# An antibody Fv against a Chloroflexota NIPSNAP domain

The target is a NIPSNAP domain-containing protein from Chloroflexota, possibly just one domain of it.

Target sequence: MDQMRSYTINKGMMDSWIKLFESGIKPAHEAVGMPVVATWVNADHNQFIWVRRFPDGADVPAKESEFRESEGFKSLGTQPGDHIAKMDVQNLEQGKLAA

Starting Fv: VH: EVQLQQSGPELVQPGASVKISCKTSGYTFTSQAVHWVKQSHGKSLEWIGGILARSDKTSYKQSFKDKATLTVDKSSSTAYMELNSLTSEDSAVYYCATIGLRYWGQGTLVTVSA VL: DILLTQSPAILSVSPGERVSFSCRASQSVIDELHWFQQRINGSPRLLIEYITNSASGIPSRFSGSGSGTDFTLTINSVESEDIADYYCQQDYGEGRTFGSGTKLEIK

Structure prediction before any mutation:
């Protein structure tokens, strides 16, 4: 199962956010087996859109809890929240594309 | 199914200690924290602290740092909370919870008699 | 500490009515706002996590909304089994805090 996350980033903070994401958020996800699959920034440069992957058969709430309680994530303190004005989260199932 | 089974009610004297158990099943114990929550009669819920079952790492609300001690036994998938130096203000129902606060035990009533 | 203020303390409604519970945080909790139900003599039960996401097995009449500091739990059509206390809870900052609760009465 993949989870798409769309963040509205506070004005002037996108470059700082990307640095935090690459140095902290992404490695913290990898440490608990929730790799970051893809990232995008929108044309207006105020939304960061990304996808993280849960292991096959994972209990998603349990895995989210494990991540949030992990040393890698907790070491970031309030830094992630300080950048984010708004979040939108969608859980995704694999699409079935026939044609 | 995730289940948390707590030890039974305790009637204790002021100044004593009590140790509450929380036996868990239905999930990977060492992947999660166990949290403890106090509820005094007719009052809201108050988070006491949590313990990471894998590492034994604890965190406590400041007001409970000298009151509560959290431990785990990995071999039995059981979490414990010890409350020391009990006063009437410690009389409450105490809950354990896990996978964040998604699953809760049935509560343990602690009554500190005068 | 992040203070969660719930209002009103008591809501009294008839079966079938729509009811809304208010929770205000003393500072932004981003999406780390959750709602619990506690029936008399029962343990807390997670209803809504991350503002809007229904927990497993929760009836569709429960929904959550809000952002930042202002959050709402809504029961679209109240049933008699919904008699309970309702709490908001945050875990954005250090530790976890609960609101003071809102008691739902029916009739």
């Amino acid at each position: 199962m993949d989870q798409m996350r769309s963040y509205t980033i506070n004005k002037g903070m996108m470059d700082s956010w990307i640095k935090l994401f690459e140095s902290g958020i992404k490695p913290a996800h990898e440490a608990v087996g929730m790799p970051v699959v893809a990232t995008w920034v929108n044309a207006d440069h105020n939304q960061f859109i990304w996808v993280r992957r849960f292991p096959d058969g994972a209990d998603v709430p349990a895995k989210e809890s494990e991540f949030r309680e992990s040393e890698g994530f907790k070491s970031l303190g309030t830094q992630p929240g300080d950048h984010i004005a708004k979040m939108d989260v969608q859980n995704l199932e694999q699409g079935k594309l026939a044609a | 199914e995730v289940q948390l089974q707590q030890s039974g009610p305790e009637l204790v004297q002021p100044g004593a200690s009590v140790k509450i158990s929380c036996k868990t099943s239905g999930y990977t114990f060492t992947s999660q924290a166990v949290h403890w929550v106090k509820q005094s009669h007719g009052k809201s819920l108050e988070w006491i602290g949590g313990i990471l079952a894998r590492s034994d790492k604890t965190s406590y609300k400041q007001s409970f740092k000298d009151k509560a001690t959290l431990t785990v036994d990995k071999s039995s998938s059981t979490a414990y909370m010890e409350l020391n130096s009990l006063t009437s203000e410690d009389s409450a129902v105490y809950y354990c919870a896990t996978i964040g606060l998604r699953y809760w035990g049935q509560g343990t009533l602690v009554t500190v008699s005068a | 500490d992040i203070l969660l203020t719930q209002s009103p303390a008591i809501l009294s409604v008839s079966p079938g009515e729509r009811v809304s519970f208010s929770c205000r945080a003393s500072q932004s909790v981003i999406d780390e706002l959750h709602w619990f139900q506690q029936r008399i003599n029962g343990s807390p039960r997670l209803l809504i996590e991350y503002i809007t996401n229904s927990a497993s097995g929760i009836p569709s009449r429960f929904s959550g909304s809000g952002s930042g500091t202002d959050f709402t739990l809504t029961i679209n059509s109240v049933e008699s089994e919904d008699i309970a206390d309702y709490y908001c809870q945050q875990d954005y900052g250090e530790g976890r805090t609960f609101g003071s609760g809102t008691k739902l009465e029916i009739k």

The Fv sits on a mostly helical surface. Heavy-chain Gln32 and Gly100 hydrogen-bond to target Ser65, and heavy-chain His35 to target Glu69. Light-chain Glu32 and Arg96 form salt bridges with target Arg68 and Glu69, respectively, while light-chain Tyr92 rests on target Thr78 and Gly81.

All structures here are modeled, and every binding outcome is predicted from a computed interface score, not measured. Residues are numbered sequentially along each chain, not by an antibody convention. Each design is built on and compared with the best so far, called the reference.

## Around target Pro61 and Glu66

Heavy-chain R102P is predicted to diminish binding sharply. Arg102, in CDR-H3, lies against target Pro61 and hydrogen-bonds to its backbone. With proline, the Fv cannot be placed reliably. Proline offers no hydrogen-bond donor and restricts the backbone, so it may distort the loop.

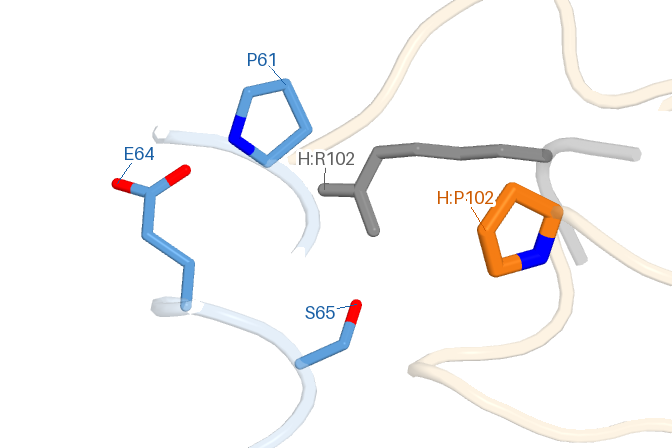
Heavy-chain R102P near target Pro61, Glu64 and Ser65, with the old side chain gray, the new one orange and target residues blue. Each close-up shows one of several predicted models, with close polar atoms joined by dashes; the text counts only contacts that most of the models share.

Heavy-chain S31K + light-chain T52S + E94N is superior by the score and becomes the reference. In CDR-H1, Lys31 packs against target Glu66, which serine only grazed, although it also approaches the like-charged target Lys63. In CDR-L3, Asn94 touches target Lys74 and hydrogen-bonds to its backbone, where glutamate had no stable contact. Light-chain position 52 stays disengaged. The gain cannot be assigned to one edit.

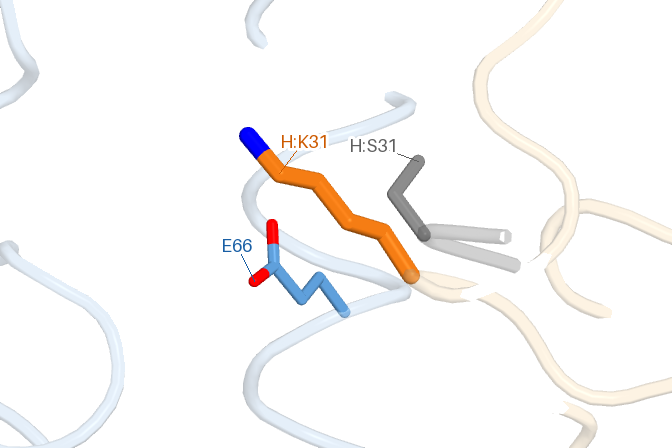
Heavy-chain S31K beside target Glu66.

## The light-chain loops and target Arg68, Lys74 and Gly81

With light-chain I30T, predicted binding is weaker. Ile30, in CDR-L1, brushes target Gly81, Ile84 and Met87. Threonine settles on Gly81 alone, and light-chain Asn94 loses target Lys74. A smaller, polar side chain may suit this greasy patch less well, or the cost may be indirect.

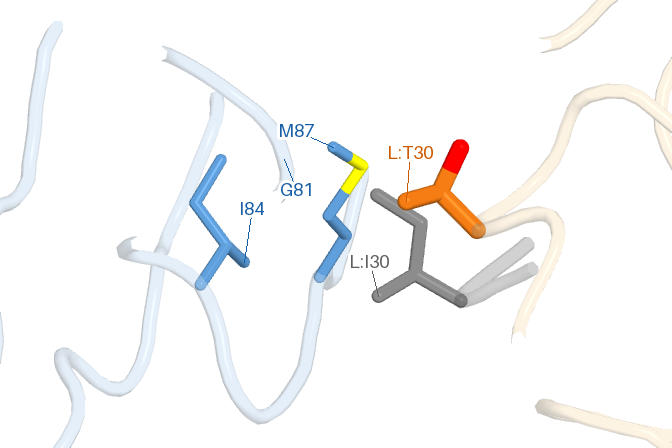
Light-chain I30T with target Gly81, Ile84 and Met87.

Light-chain Y50R is predicted to boost binding and is carried forward. Tyr50, in CDR-L2, hydrogen-bonds to target Arg68, whereas arginine just reaches target Glu64. Elsewhere, the light-chain Asp91 backbone gains a bond to Arg68, and light-chain Ile30 closes onto target Gly81 and Ile84. Either charge complementarity or these adjustments could account for the gain.

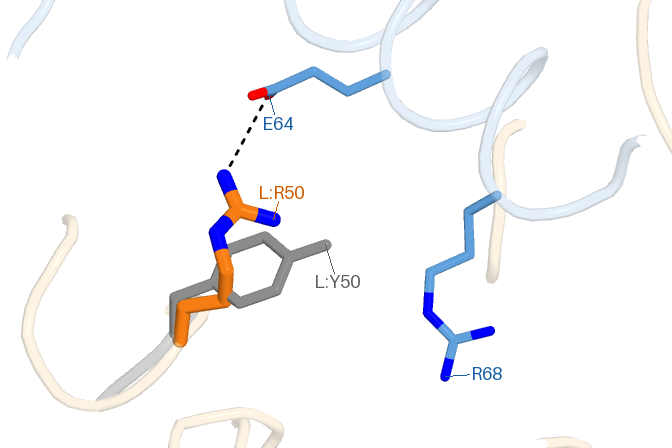
Light-chain Y50R with target Glu64 and Arg68.

Light-chain N94S is inferior by the score. Serine, probably too short, keeps neither of asparagine's contacts with target Lys74. Neighboring light-chain Tyr92 and Gly93 also lose hydrogen bonds to target Gly81 and Arg68, suggesting that Asn94 steadies the loop.

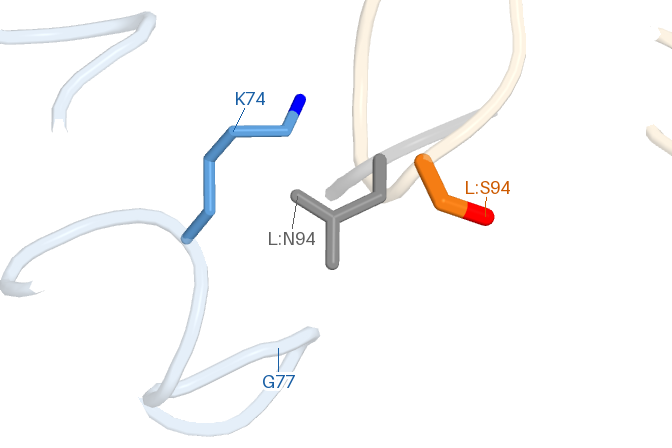
Light-chain N94S near target Lys74 and Gly77.

Predicted binding weakens with heavy-chain R102F + light-chain I30L + N94V. Phe102 still rests on target Pro61, and Leu30 adds target Met87 to its contacts. Val94, however, lets go of target Lys74, and light-chain Asp91 and Tyr92 lose contacts too. The loosened CDR-L3 is a plausible cause, though the edits are not separated.

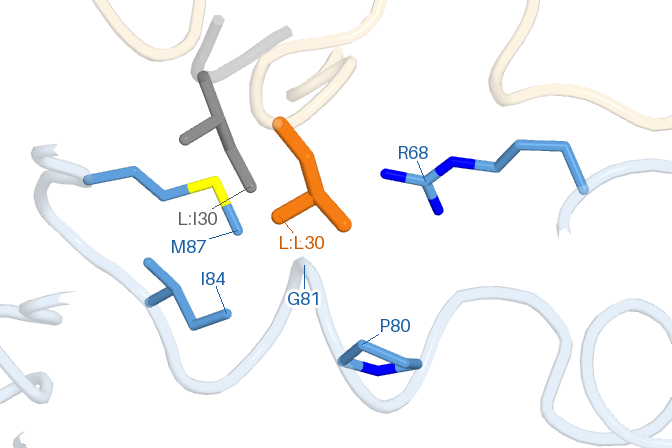
Light-chain I30L with target Arg68, Gly81, Ile84 and Met87.

Light-chain N94D is predicted to diminish binding. Aspartate has asparagine's shape but cannot donate a hydrogen bond to a backbone carbonyl, which probably explains why it loses target Lys74 despite the opposite charge. Light-chain Tyr92 trades its bond to target Gly81 for one to Thr78, and light-chain Gly93 releases target Arg68.

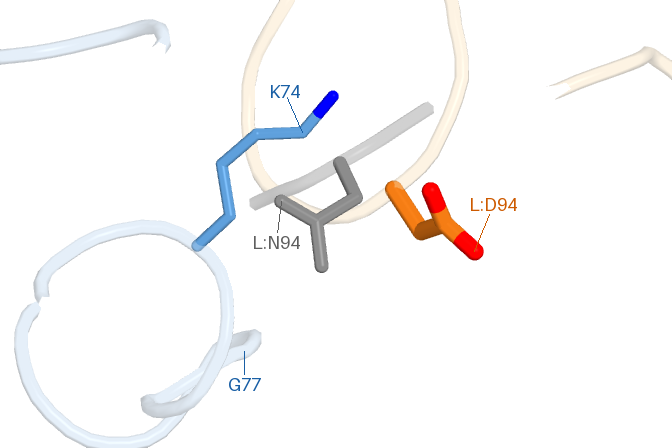
Light-chain N94D near target Lys74 and Gly77.

Light-chain D91S gives stronger predicted binding and becomes the reference. Serine keeps the backbone hydrogen bond to target Arg68 but gives up aspartate's salt bridge. Light-chain Arg96 no longer crowds Arg68, and relief of that repulsion may outweigh the lost ion pair. In this model, light-chain Arg50 also forms a salt bridge with target Glu64.

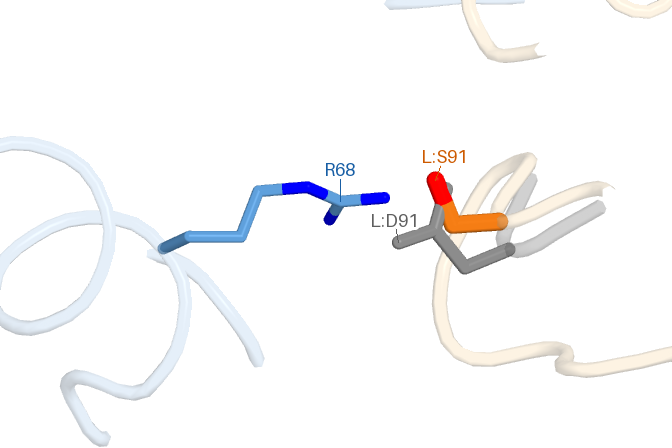
Light-chain D91S beside target Arg68.

## Charged and nonpolar contacts across both chains

Heavy-chain K31S + L52N + light-chain E32F is far inferior by the score. In the reference, Lys31 and Leu52 pack on target Glu66 and Glu71, and Glu32 pairs with target Arg68. The variant has no dependable pose. Removing Arg68's remaining acidic partner is a reasonable suspect, but this design cannot single it out.

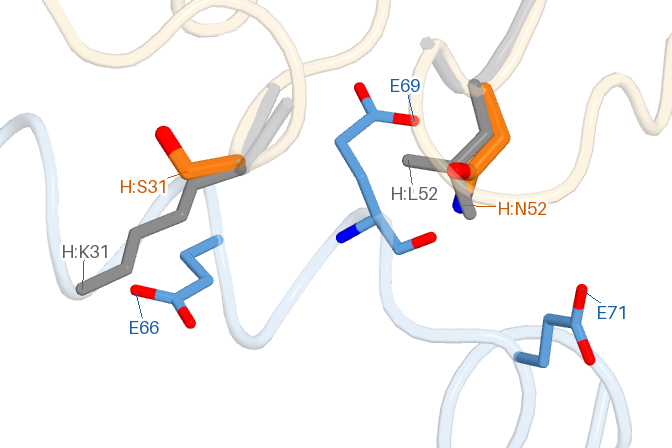
Heavy-chain L52N + K31S, laid onto the earlier design's pose, with target Glu66, Glu69 and Glu71.

Light-chain N94S, now on the Ser91 background, again weakens predicted binding. The contacts with target Lys74 disappear, as do the bonds from light-chain Tyr92 and Gly93 to target Gly81 and Arg68. The preference for asparagine thus holds in both backgrounds.

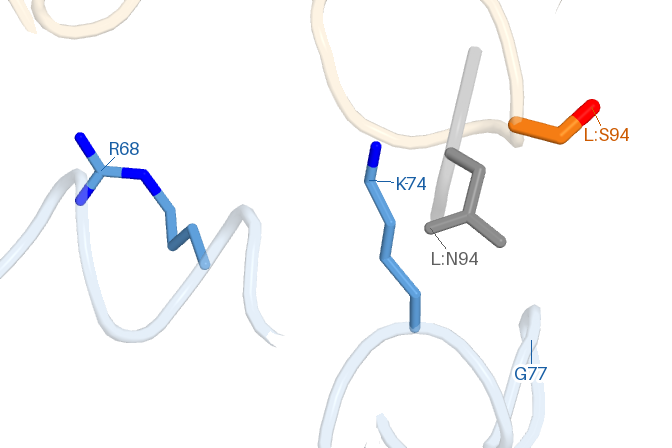
Light-chain N94S with target Arg68, Lys74 and Gly77.

For light-chain I30L + R50Y + N94D, predicted binding is much weaker. Leu30 extends its packing from target Met87 to Gly81 and Ile84, while Tyr50 exchanges the salt bridge to target Glu64 for packing on Arg68. Asp94 loses target Lys74. Light-chain Ser91 also releases Arg68, and heavy-chain Gln32 and Ile99 lose contacts with target Ser65, so the disturbance spans both chains.

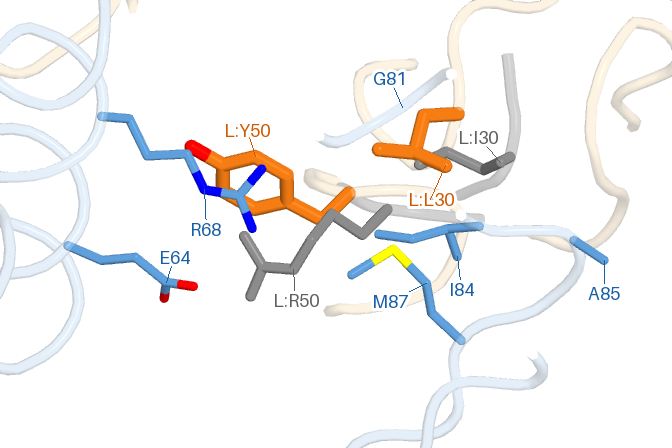
Light-chain I30L + R50Y with target Glu64, Arg68, Gly81, Ile84 and Met87.

Heavy-chain I99N + light-chain I30L + R50Y is about level by the score, and the reference stays. Leu30 and Tyr50 behave as before, while Asn99 only skims target Ala62 and Ser65, where isoleucine packed. Heavy-chain Gly100 loses its bond to Ser65, and heavy-chain Arg102 gains one to target Pro61. Since Asn94 is retained here, the comparison points to N94D in the preceding loss, although I99N also differs.

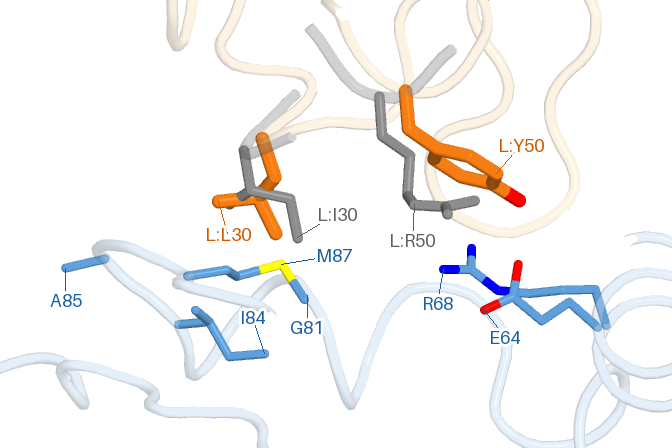
Light-chain I30L + R50Y among target Glu64, Arg68, Gly81, Ile84 and Met87.

Heavy-chain S59Q + light-chain D31L + R96I is predicted to diminish binding greatly. Gln59 turns a marginal contact with target Lys74 into a hydrogen bond, and Leu31 packs on target Met87 and Val89, where aspartate hardly reached Met87. But Ile96 abandons the salt bridge to target Glu69, and light-chain Ser91 and Tyr92 lose bonds to target Arg68 and Asp82. New peripheral contacts apparently cannot repay these central losses.

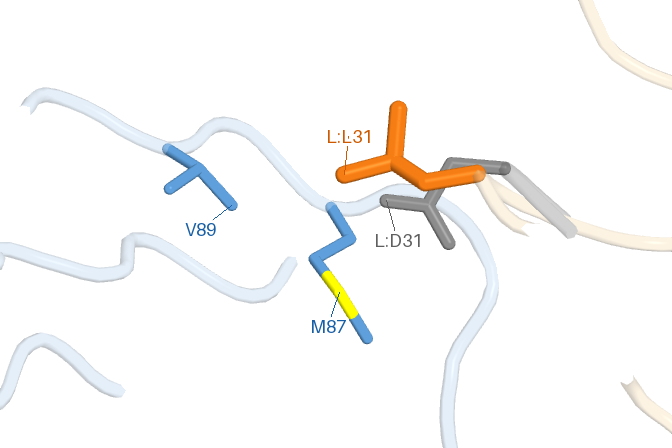
Light-chain D31L with target Met87 and Val89.

## The heavy chain along target Pro61 to Glu69

Heavy-chain Q32Y weakens predicted binding. Glutamine hydrogen-bonds to target Ser65 and the Ala62 backbone, whereas tyrosine simply lies against Ser65 and Glu66. Heavy-chain Ile99 and Gly100 lose Ser65 as well, and new bonds from heavy-chain Ala33 and Arg102 do not compensate. The compact amide seems to fit this helix better than a ring.

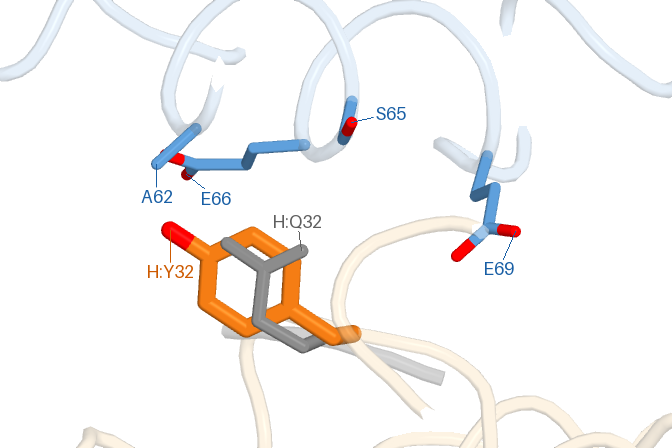
Heavy-chain Q32Y with target Ala62, Ser65, Glu66 and Glu69.

Heavy-chain A33K is markedly inferior by the score. Like alanine, lysine packs on target Glu69, but it makes no salt bridge. Light-chain Ser91 and Tyr92 lose their bonds to target Arg68 and Asp82, and light-chain Arg50 moves near Arg68. The long side chain probably crowds a site where Glu69 already has partners.

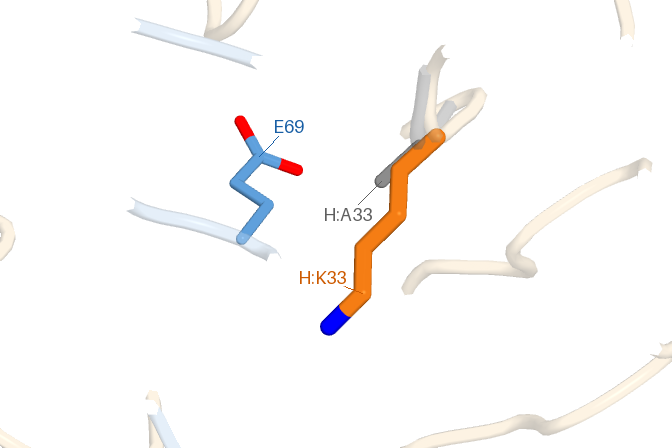
Heavy-chain A33K beside target Glu69.

With heavy-chain R102Y, predicted binding is weaker. Both side chains rest on target Pro61, so the contacts do not explain the difference.

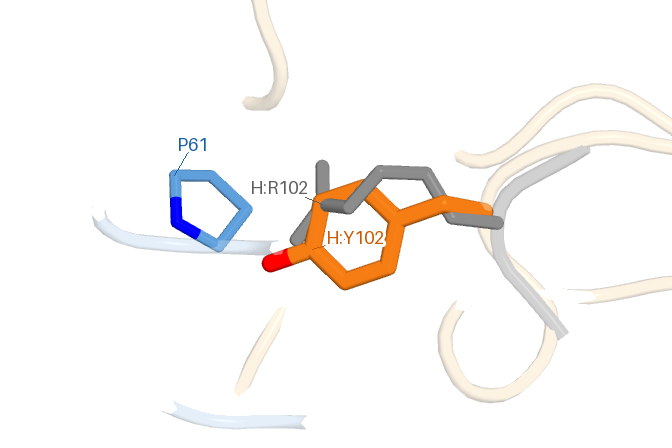
Heavy-chain R102Y beside target Pro61.

## CDR-L3 and CDR-H2 around target Lys74

Heavy-chain K57R + light-chain Y92T + N94E gives far weaker predicted binding. Arg57 preserves lysine's packing on target Glu71. Thr92 loses everything tyrosine supplied, both packing on target Thr78 and Gly81 and hydrogen bonds to Gly81 and Asp82. Glu94 touches target Lys74 without bonding to its backbone. The pose shifts and two backbone bonds to target Arg68 go, suggesting that CDR-L3 helps orient the Fv.

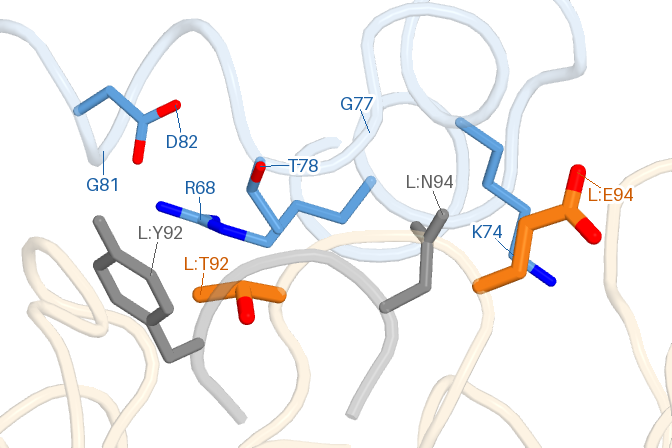
Light-chain Y92T + N94E with target Arg68, Lys74, Thr78, Gly81 and Asp82.

Heavy-chain L52I leaves predicted binding essentially unchanged and is not kept. Leucine packs on target Glu71, while isoleucine lightly touches Glu69, Glu71 and Lys74. Close packing here appears to matter little.

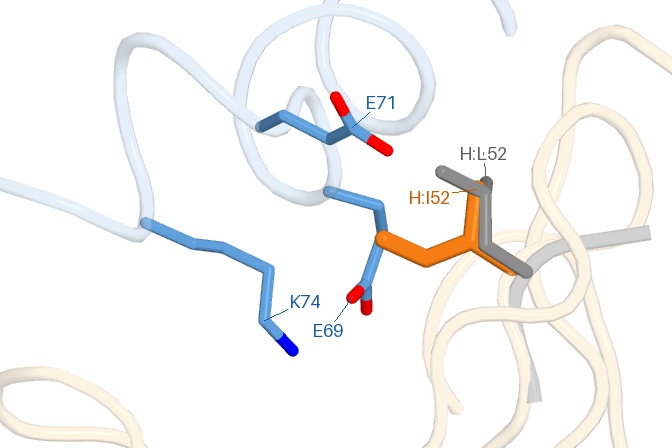
Heavy-chain L52I with target Glu69, Glu71 and Lys74.

## What this surface favors

The best design carries heavy-chain S31K and light-chain Y50R + T52S + D91S + E94N. It is far superior to the start by the score, and its interface is confidently modeled.

Final Fv: VH: EVQLQQSGPELVQPGASVKISCKTSGYTFTKQAVHWVKQSHGKSLEWIGGILARSDKTSYKQSFKDKATLTVDKSSSTAYMELNSLTSEDSAVYYCATIGLRYWGQGTLVTVSA VL: DILLTQSPAILSVSPGERVSFSCRASQSVIDELHWFQQRINGSPRLLIERISNSASGIPSRFSGSGSGTDFTLTINSVESEDIADYYCQQSYGNGRTFGSGTKLEIK

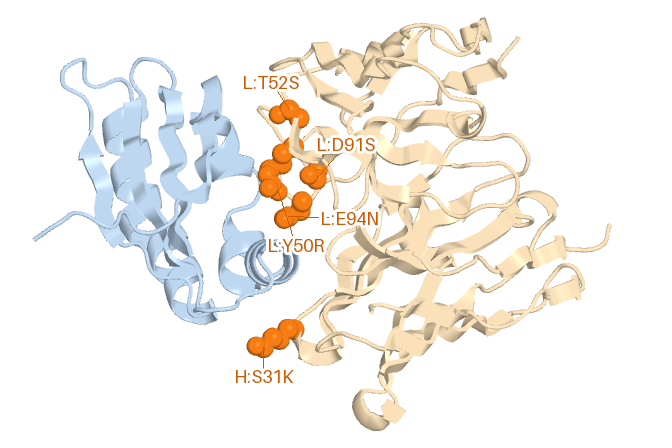
The whole final complex, with the target pale blue, the binder pale orange and side chains that differ from the start as orange spheres.

The predictions favor a precisely fitted CDR-L3. Light-chain position 94 wants asparagine, bonding to the target Lys74 backbone, and position 91 prefers serine to aspartate. Light-chain Tyr92 on target Thr78, Gly81 and Asp82 looks worth keeping, as do the salt bridges from light-chain Glu32 to target Arg68 and light-chain Arg96 to target Glu69, although these three were changed only alongside other edits. Light-chain Arg50 is favored near target Glu64 but seems replaceable in some combinations.

On the heavy chain, the models favor the Gln32 amide against target Ala62 and Ser65, a small residue at 33 beside target Glu69, and arginine at 102 over target Pro61. Position 52 accepts leucine or isoleucine.

They argue against proline or tyrosine at heavy-chain 102, bulk at heavy-chain 32 and 33, threonine at light-chain 30, and peripheral packing gained at the expense of the central polar contacts.